Target, a RinA family phage transcriptional regulator from Enterococcaceae: MGRNDYLINELDRKFANYYNYNKEIAIRKEELKMREADENIGGGKSNIRSNPVELQVIKELSDPYIVNRQLWKKGIKETLEEQDEEVKVLMELKYWGTDSWMDWASFGKKHGYSKPTIYRIRQKVLFGFARKIGEIN

Starting binder, a nanobody (VHH): QVKLEESGGGLVQAGGSLRLSCAASGRTFGIAVVGWFRQTPGKERELVAAINWYIDMDHYADSVKGRFTISRDNAKSTVYLQMNSLKPEDTAVYYCAAWLIPNFERYWGPGTQVTVSS

Modelled complex:
């Protein structure tokens, strides 16, 4: 499997997972609550005490697991919003709809696209997404 | 270590607007989150808004949602708080804070006074 195949498969997985990100984020937020760290280790001086609710907000905003999933979620949404309506509907059917069980070639055939054409559409969408999340230039 | 300096505070009439700036200098490479807090005499400092340093991911206190907007300008190492539709209860000293990786050290600015007259 070539280097571009690994990238495309990774992007494909992130795209397909779109509707699970909110649940994954919520679970991670609960994990962060279970391991509280409330110490104020500051350089600057003030008479502020740690507030557990405020500390949780800071942890959530800085957690790489949450941050990455928010980035991917936003990138998928913006990528689809940039597509014309026909391509947007195709992506919705293939990734999250009634055709999600189909391989791409069969999906293309069902919707009137040759194999080279549906794979070109897929690649354009996924590389657009990759640029939005900083995976490529 | 990181140094934070707030600016943009002042006196404004109710319904008006102000934009606060928090300029960061020093080891800004390690900043993960910047937040705006406010404090009135006799009360504890409360979180107003916070933003991830690298991506557009933010949080607002319920009392300011829809009126305040936090944003960043990475080229200037600066975070902004745009405060619209100001109310007398927004009167406070506003403090900028930054949390640094890997140990989440917290650094404070000296604060800037915002006074909203009725």
């Amino acid at each position: 499997m070539g280097r571009n195949d690994y990238l495309i498969n990774e992007l494909d997985r992130k795209f397909a997972n779109y509707y699970n990100y909110n649940k994954e984020i919520a679970i991670r937020k609960e994990e962060l609550k279970m391991r509280e760290a409330d110490e104020n280790i500051g350089g600057g001086k003030s008479n502020i005490r740690s507030n557990p609710v405020e500390l949780q907000v800071i942890k959530e905003l800085s957690d790489p697991y949450i941050v990455n999933r928010q980035l991917w979620k936003k990138g998928i949404k913006e990528t689809l919003e940039e597509q014309d309506e026909e391509v947007k509907v195709l992506m919705e059917l293939k990734y999250w709809g009634t055709d999600s069980w189909m391989d791409w070639a069969s999906f293309g055939k069902k919707h009137g696209y040759s194999k080279p054409t549906i794979y070109r559409i897929r690649q354009k969408v996924l590389f657009g997404f990759a640029r939005k999340i900083g995976e490529i230039n | 270590q990181v140094k934070l300096e707030e600016s943009g505070g002042g006196l404004v009439q109710a319904g008006g607007s102000l934009r606060l700036s928090c300029a960061a200098s020093g080891r800004t490479f390690g900043i993960a989150v910047v937040g705006w807090f406010r404090q009135t005499p006799g009360k504890e400092r409360e979180l107003v808004a916070a933003i991830n340093w690298y991506i557009d991911m933010d949080h607002y206190a319920d009392s300011v949602k829809g009126r305040f907007t936090i944003s960043r300008d990475n080229a200037k190492s600066t975070v902004y708080l745009q405060m619209n539709s100001l109310k007398p209860e927004d009167t406070a000293v506003y403090y900028c804070a930054a949390w640094l990786i890997p140990n989440f050290e917290r650094y404070w600015g000296p604060g800037t006074q915002v006074t909203v007259s009725s």

The site is largely helical. Binder framework residues F37, R45 and W108 gather around target I48, while binder L47 lies against target E54 and V57. The CDRs cover a hydrophobic stretch that includes target I58, L61, V67 and L71. Numbering is sequential along each chain and follows no antibody scheme. All structures are modeled, and every effect on binding is a prediction drawn from them. Each variant is built on and compared with the baseline, the best design up to that point.

The first variant changes D to E at position 56 in CDR2 and R to K at position 106 in CDR3. D56 forms a salt bridge with target K74, and R106 only grazes target residues 40 to 43 and I48. Here the substitutions keep predicted binding steady, and the baseline stands. E56 gives up the salt bridge, while K106 forms one with target E54, so the gain and loss may cancel.

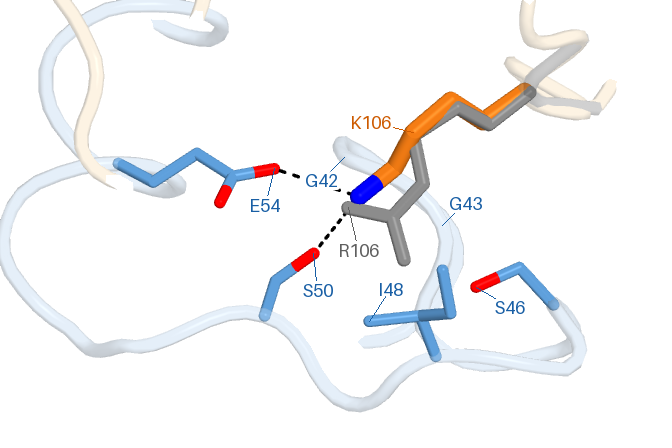
R to K at position 106 near target I48 and E54, with the old binder laid onto the new pose (old side chain gray, new side chain orange, target residues blue). In every panel, a dashed line is a polar contact in that particular model; the text counts only contacts that most of the models share.

In CDR2, M to I at position 57 is paired with H to M at position 59. M57 rests against target L61, V67 and Q70, and H59 against target V57. This binder is predicted to bind more weakly than the baseline and is set aside. The pose shifts, and I57 loses target L61, although M59 now reaches it along with target Q56. Shorter, β-branched isoleucine may span this surface less well than methionine.

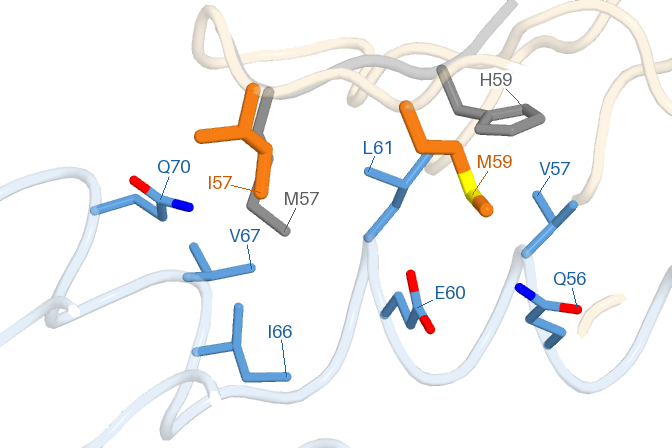
M to I at position 57 and H to M at position 59, with target V57, L61, V67 and Q70.

The next variant carries E to D at position 105 and Y to L at position 107, two CDR3 residues without stable target contacts. Its modeled binding resembles that of the baseline, which is retained. D105 only brushes target G44 and S46, and L107 makes no lasting contact, as fits positions at the edge of the interface.

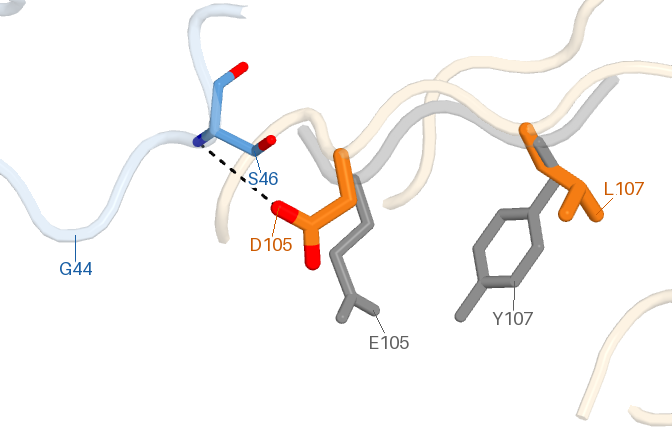
E to D at position 105 and Y to L at position 107 near target G44 and S46, with the old binder laid onto the new pose.

R to Y at position 106 and Y to D at position 107 replace the loosely engaged arginine and its unengaged neighbor. Here predicted binding holds steady, and neither substitution is kept. Y106 settles against target I48 and D107 stays free, but binder F104 loses target S62, possibly offsetting the new packing.

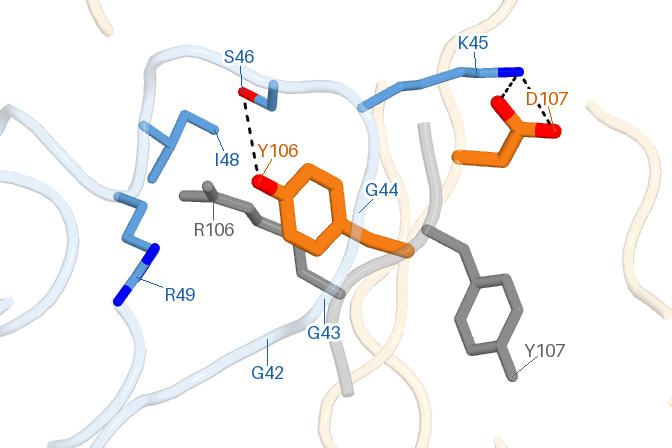
R to Y at position 106 and Y to D at position 107, with target S46, I48 and R49.

E to L at position 105 is combined with R to E at position 106, removing the free glutamate and reversing the charge of the arginine that skims target I48. This binder is predicted to bind more strongly and becomes the baseline. E106 hydrogen-bonds to target S46, while binder W99 gains target I48 and binder W108 gains target N47. L105 has no stable contact, so a carboxylate anchoring CDR3 is the likelier explanation, although the two effects are not separated.

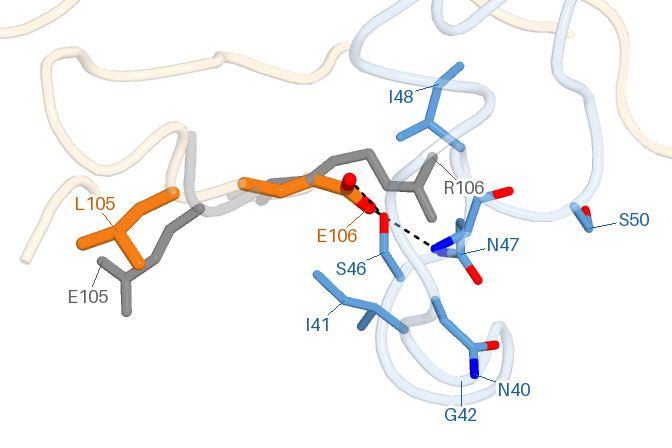
R to E at position 106 and E to L at position 105, with target S46, N47 and I48.

In CDR2, A to L at position 50 accompanies N to R at position 52. A50 lightly contacts target I58 and L61, and N52 hydrogen-bonds to the backbone of target L61 and lies against target V67. Predicted binding falls far below that of the baseline, and the pair is discarded. The binder cannot be placed reliably, so there are no new contacts to read. Either larger side chain could crowd the target helix, and arginine may not reproduce the short-range hydrogen bond.

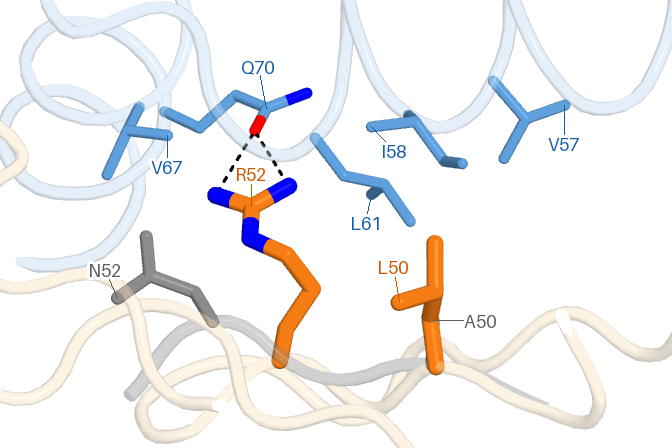
N to R at position 52 and A to L at position 50, with target I58, L61 and V67.

M to Y at position 57 is paired with W to I at position 99 in CDR3. M57 contacts target L61, V67 and Q70, and W99 contacts target I48 and I58. Here the substitutions raise predicted binding, and both enter the baseline. Y57 trades target V67 for E60 and I66, while I99 keeps the partners of the tryptophan. Binder H59 gains target L61 and binder F104 gains target I48 and R49, though binder W108 loses target N47. The tyrosine ring may suit this mixed polar and nonpolar patch, and the smaller I99 may make room for F104. Neither can be credited alone.

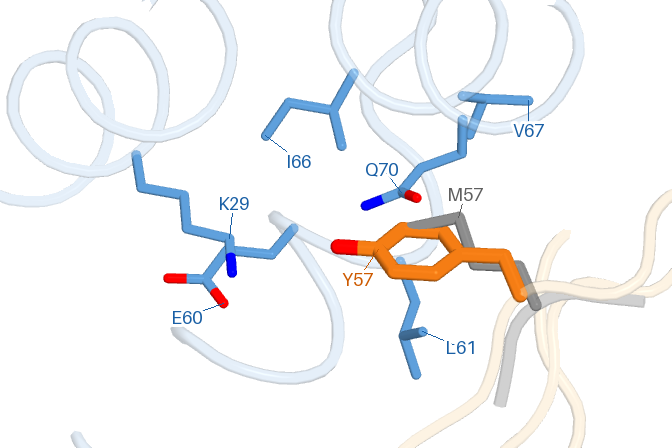
M to Y at position 57, with target E60, L61, I66, V67 and Q70.

The next variant has D to Y at position 56 and F to W at position 104. D56 is salt-bridged to target K74, and F104 sits among target I48, R49, L55 and I58. This binder is expected to bind about as strongly as the baseline, which stands. Y56 lies against target K74 without the charge pair, and W104 keeps its neighbors except target I48. The salt bridge therefore seems dispensable, and the larger ring brings no evident benefit.

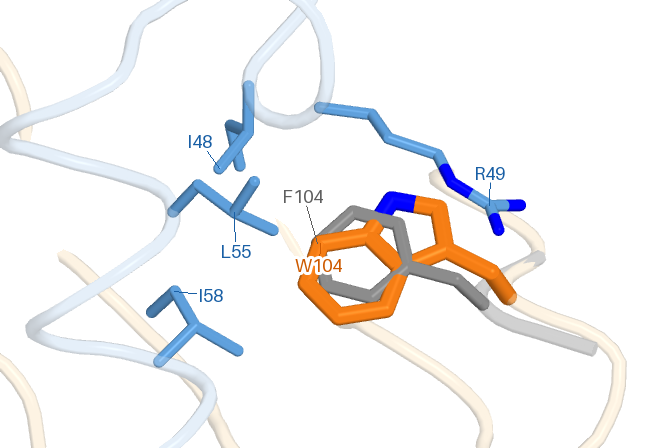
F to W at position 104, with target I48, R49, L55 and I58.

I to L at position 51 comes with Y to H at position 57. I51 grazes target L61, whereas Y57 spans target E60, L61, I66 and Q70. Modeled binding trails that of the baseline, and the variant is dropped. L51 remains marginal. H57 hydrogen-bonds to the backbone of target E60 but loses target I66, and binder L47 loses its backbone hydrogen bond to target E54. The new polar contact apparently does not repay these losses.

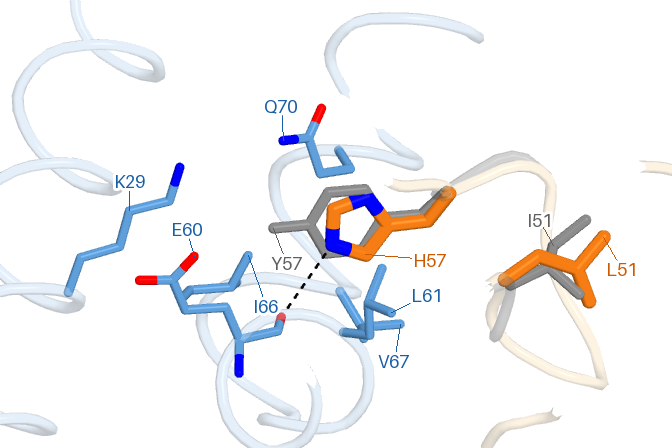
Y to H at position 57 and I to L at position 51, with target E60, L61, I66 and Q70.

A to Y at position 50 and D to E at position 56 replace the alanine close to target I58 and L61 and the aspartate paired with target K74. Here predicted binding drops sharply, no dependable binding geometry emerges, and the baseline stands. Because E56 was tolerated in the first variant, the likelier cause is a tyrosine too bulky for position 50.

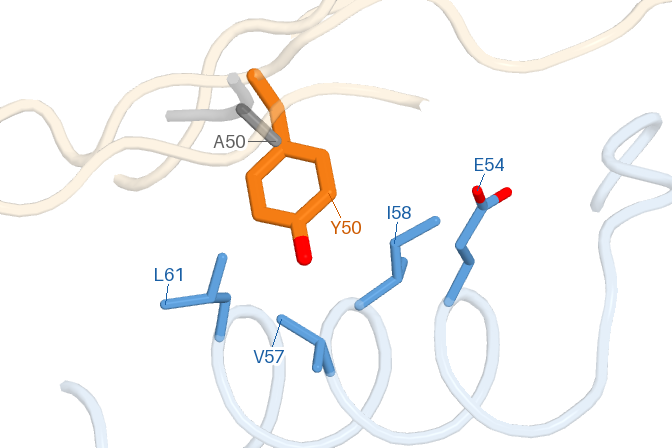
A to Y at position 50, with target E54, V57, I58 and L61.

Y to E at position 57 is combined with I to L at position 101 in CDR3. Y57 covers the patch around target L61 and I66, and I101 rests on target S62. This binder is predicted to bind more weakly and is not kept. E57 retains only target Q70, L101 eases away from target S62, and binder I55 and H59 lose target L71 and L61, respectively. A carboxylate probably fits poorly beside these hydrophobic residues and the acidic target E60.

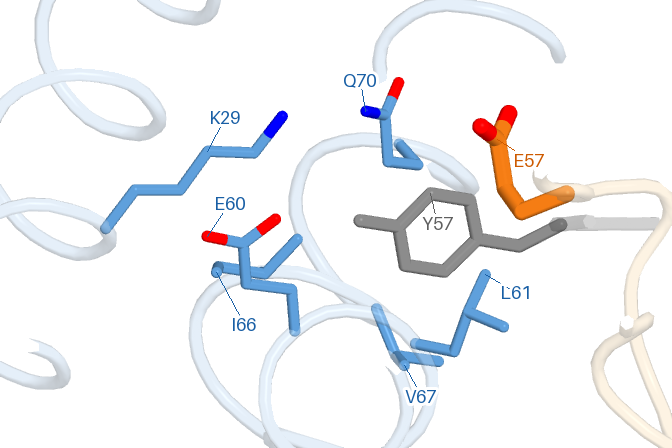
Y to E at position 57, with target E60, L61, I66 and Q70.

A to P at position 32 in CDR1 accompanies Y to S at position 57. A32 just reaches target S62, and Y57 extends from target E60 to Q70. Computed binding falls well short of the baseline, which is retained. P32 has no lasting contact, and S57 offers only a hydrogen bond to target Q70. Binder F104 also loses target I48, and binder E106 loses a hydrogen bond to the backbone of target R49. Serine likely leaves the patch uncovered, and proline may also distort CDR1.

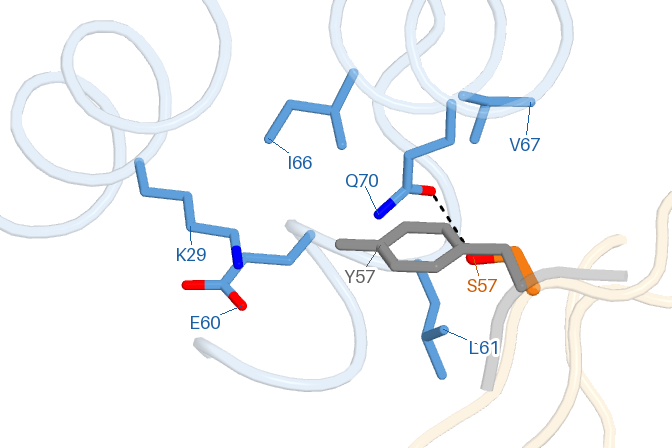
Y to S at position 57, with target E60, L61, I66 and Q70.

A to S at position 32 and I to V at position 51 alter residues in light contact with target S62 and L61, respectively. Here predicted binding stays level, and the baseline is unchanged. Both contacts remain faint, suggesting that these positions accept conservative substitutions.

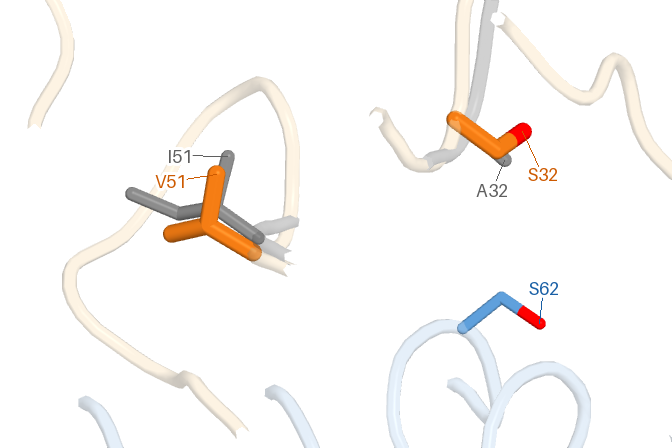
A to S at position 32 and I to V at position 51, with target S62.

N to D at position 52 is paired with Y to L at position 57. N52 hydrogen-bonds to the backbone of target L61, and Y57 lies across target E60, L61, I66 and Q70. This binder is predicted to bind far more weakly and is set aside. D52 loses the hydrogen bond, plausibly because aspartate lacks the amide donor, and L57 loses target E60 and I66. Binder H59 leaves target L61, and binder F104 loses target I48 while gaining K59. Either substitution could drive the decline.

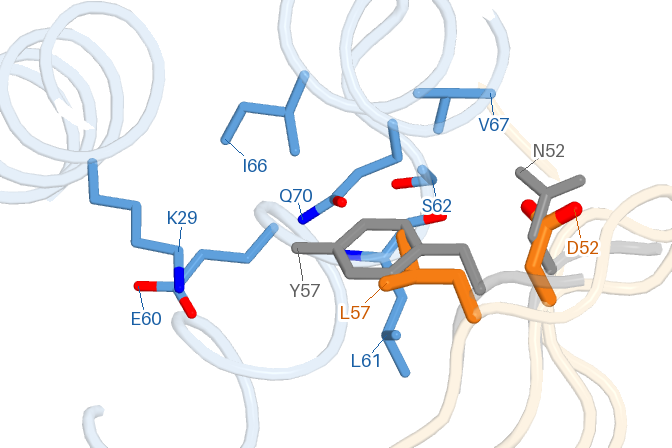
Y to L at position 57 and N to D at position 52, with target E60, L61, I66 and Q70.

A to V at position 50 and Y to D at position 57 replace the alanine skirting target I58 and L61 and the tyrosine beside target E60 and I66. Modeled binding trails the baseline by a wide margin, and the pair is discarded. V50 presses against target L61, which is also the only partner left to D57. Despite some gains nearby, binder V33, F37 and L47 lose target I58, E54 and V57, respectively. Valine may wedge the surfaces apart, while aspartate brings a like charge toward target E60.

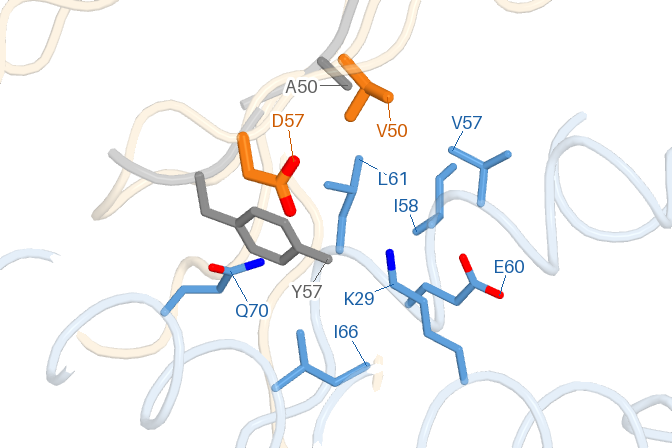
Y to D at position 57 and A to V at position 50, with target I58, E60, L61 and I66.

V to E at position 33 in CDR1 is combined with D to I at position 56. V33 nestles against target I58, L61 and S62, and D56 pairs with target K74. Here the substitutions greatly lower predicted binding, the modeled placement becomes unreliable, and the baseline stands. Position 56 has tolerated glutamate and tyrosine, so burying a charge at position 33 is the more probable cause.

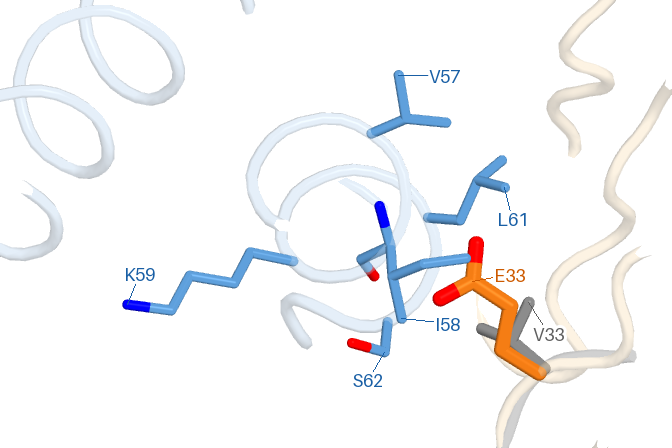
V to E at position 33 with target I58, L61 and S62, the variant laid onto the pose of the earlier design.

I to Y at position 55 comes with Y to W at position 57. I55 contacts target V67 and L71, and Y57 contacts target E60, L61, I66 and Q70. This binder is expected to bind more weakly than the baseline and is dropped. Y55 keeps the same partners, but W57 moves to target V67, Q70, L71 and K74. The binder D56 salt bridge disappears, as do the contacts of binder H59 with target L61 and binder F104 with target I48. The indole may be too large for the place tyrosine occupies.

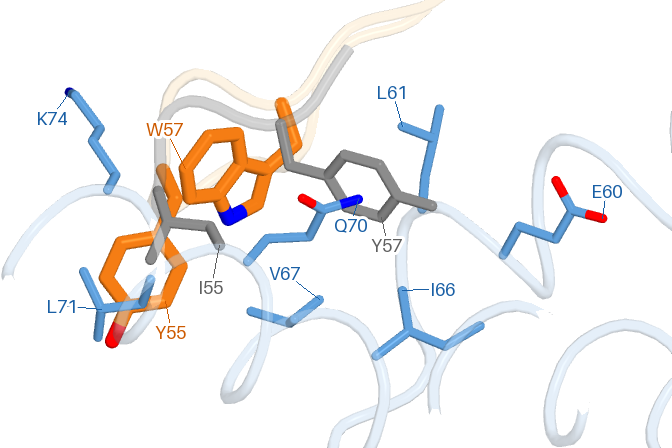
Y to W at position 57 and I to Y at position 55, with target L61, V67, Q70, L71 and K74.

The best design carries M to Y at position 57, W to I at position 99, E to L at position 105 and R to E at position 106. It is predicted to bind more strongly than the starting nanobody, and its interface is modeled with confidence.

Final binder: QVKLEESGGGLVQAGGSLRLSCAASGRTFGIAVVGWFRQTPGKERELVAAINWYIDYDHYADSVKGRFTISRDNAKSTVYLQMNSLKPEDTAVYYCAAILIPNFLEYWGPGTQVTVSS

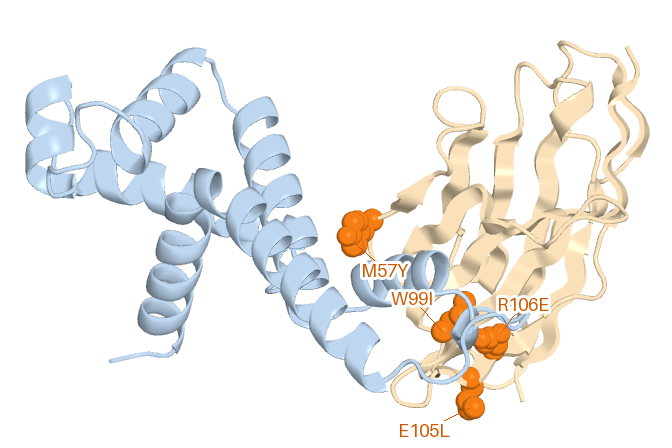
The whole final complex, with the target pale blue, the binder pale orange and the side chains that differ from the start shown as orange spheres.

The predictions favor a binder that covers the target's hydrophobic residues with closely fitting side chains. Binder V33, I99 and F104 meet target I58, while binder F37, I99, F104 and W108 surround target I48. Binder L47 and H59 lie against target V57, and binder I55 covers target V67 and L71. Tyrosine is the favored residue at binder position 57, where it spans target E60, L61, I66 and Q70. The favored polar anchors are an amide at binder position 52 for the backbone of target L61 and a glutamate at binder position 106, which in the final model hydrogen-bonds to the backbone of target I48 and R49. The salt bridge from binder D56 to target K74 appears optional, and binder positions 51, 105 and 107 make little direct contact. The predictions disfavor side chains larger than alanine at binder position 50, an acidic residue at 33, replacement of N52, and small, acidic or oversized residues at 57. Because every substitution was made as part of a pair, these preferences remain inferences.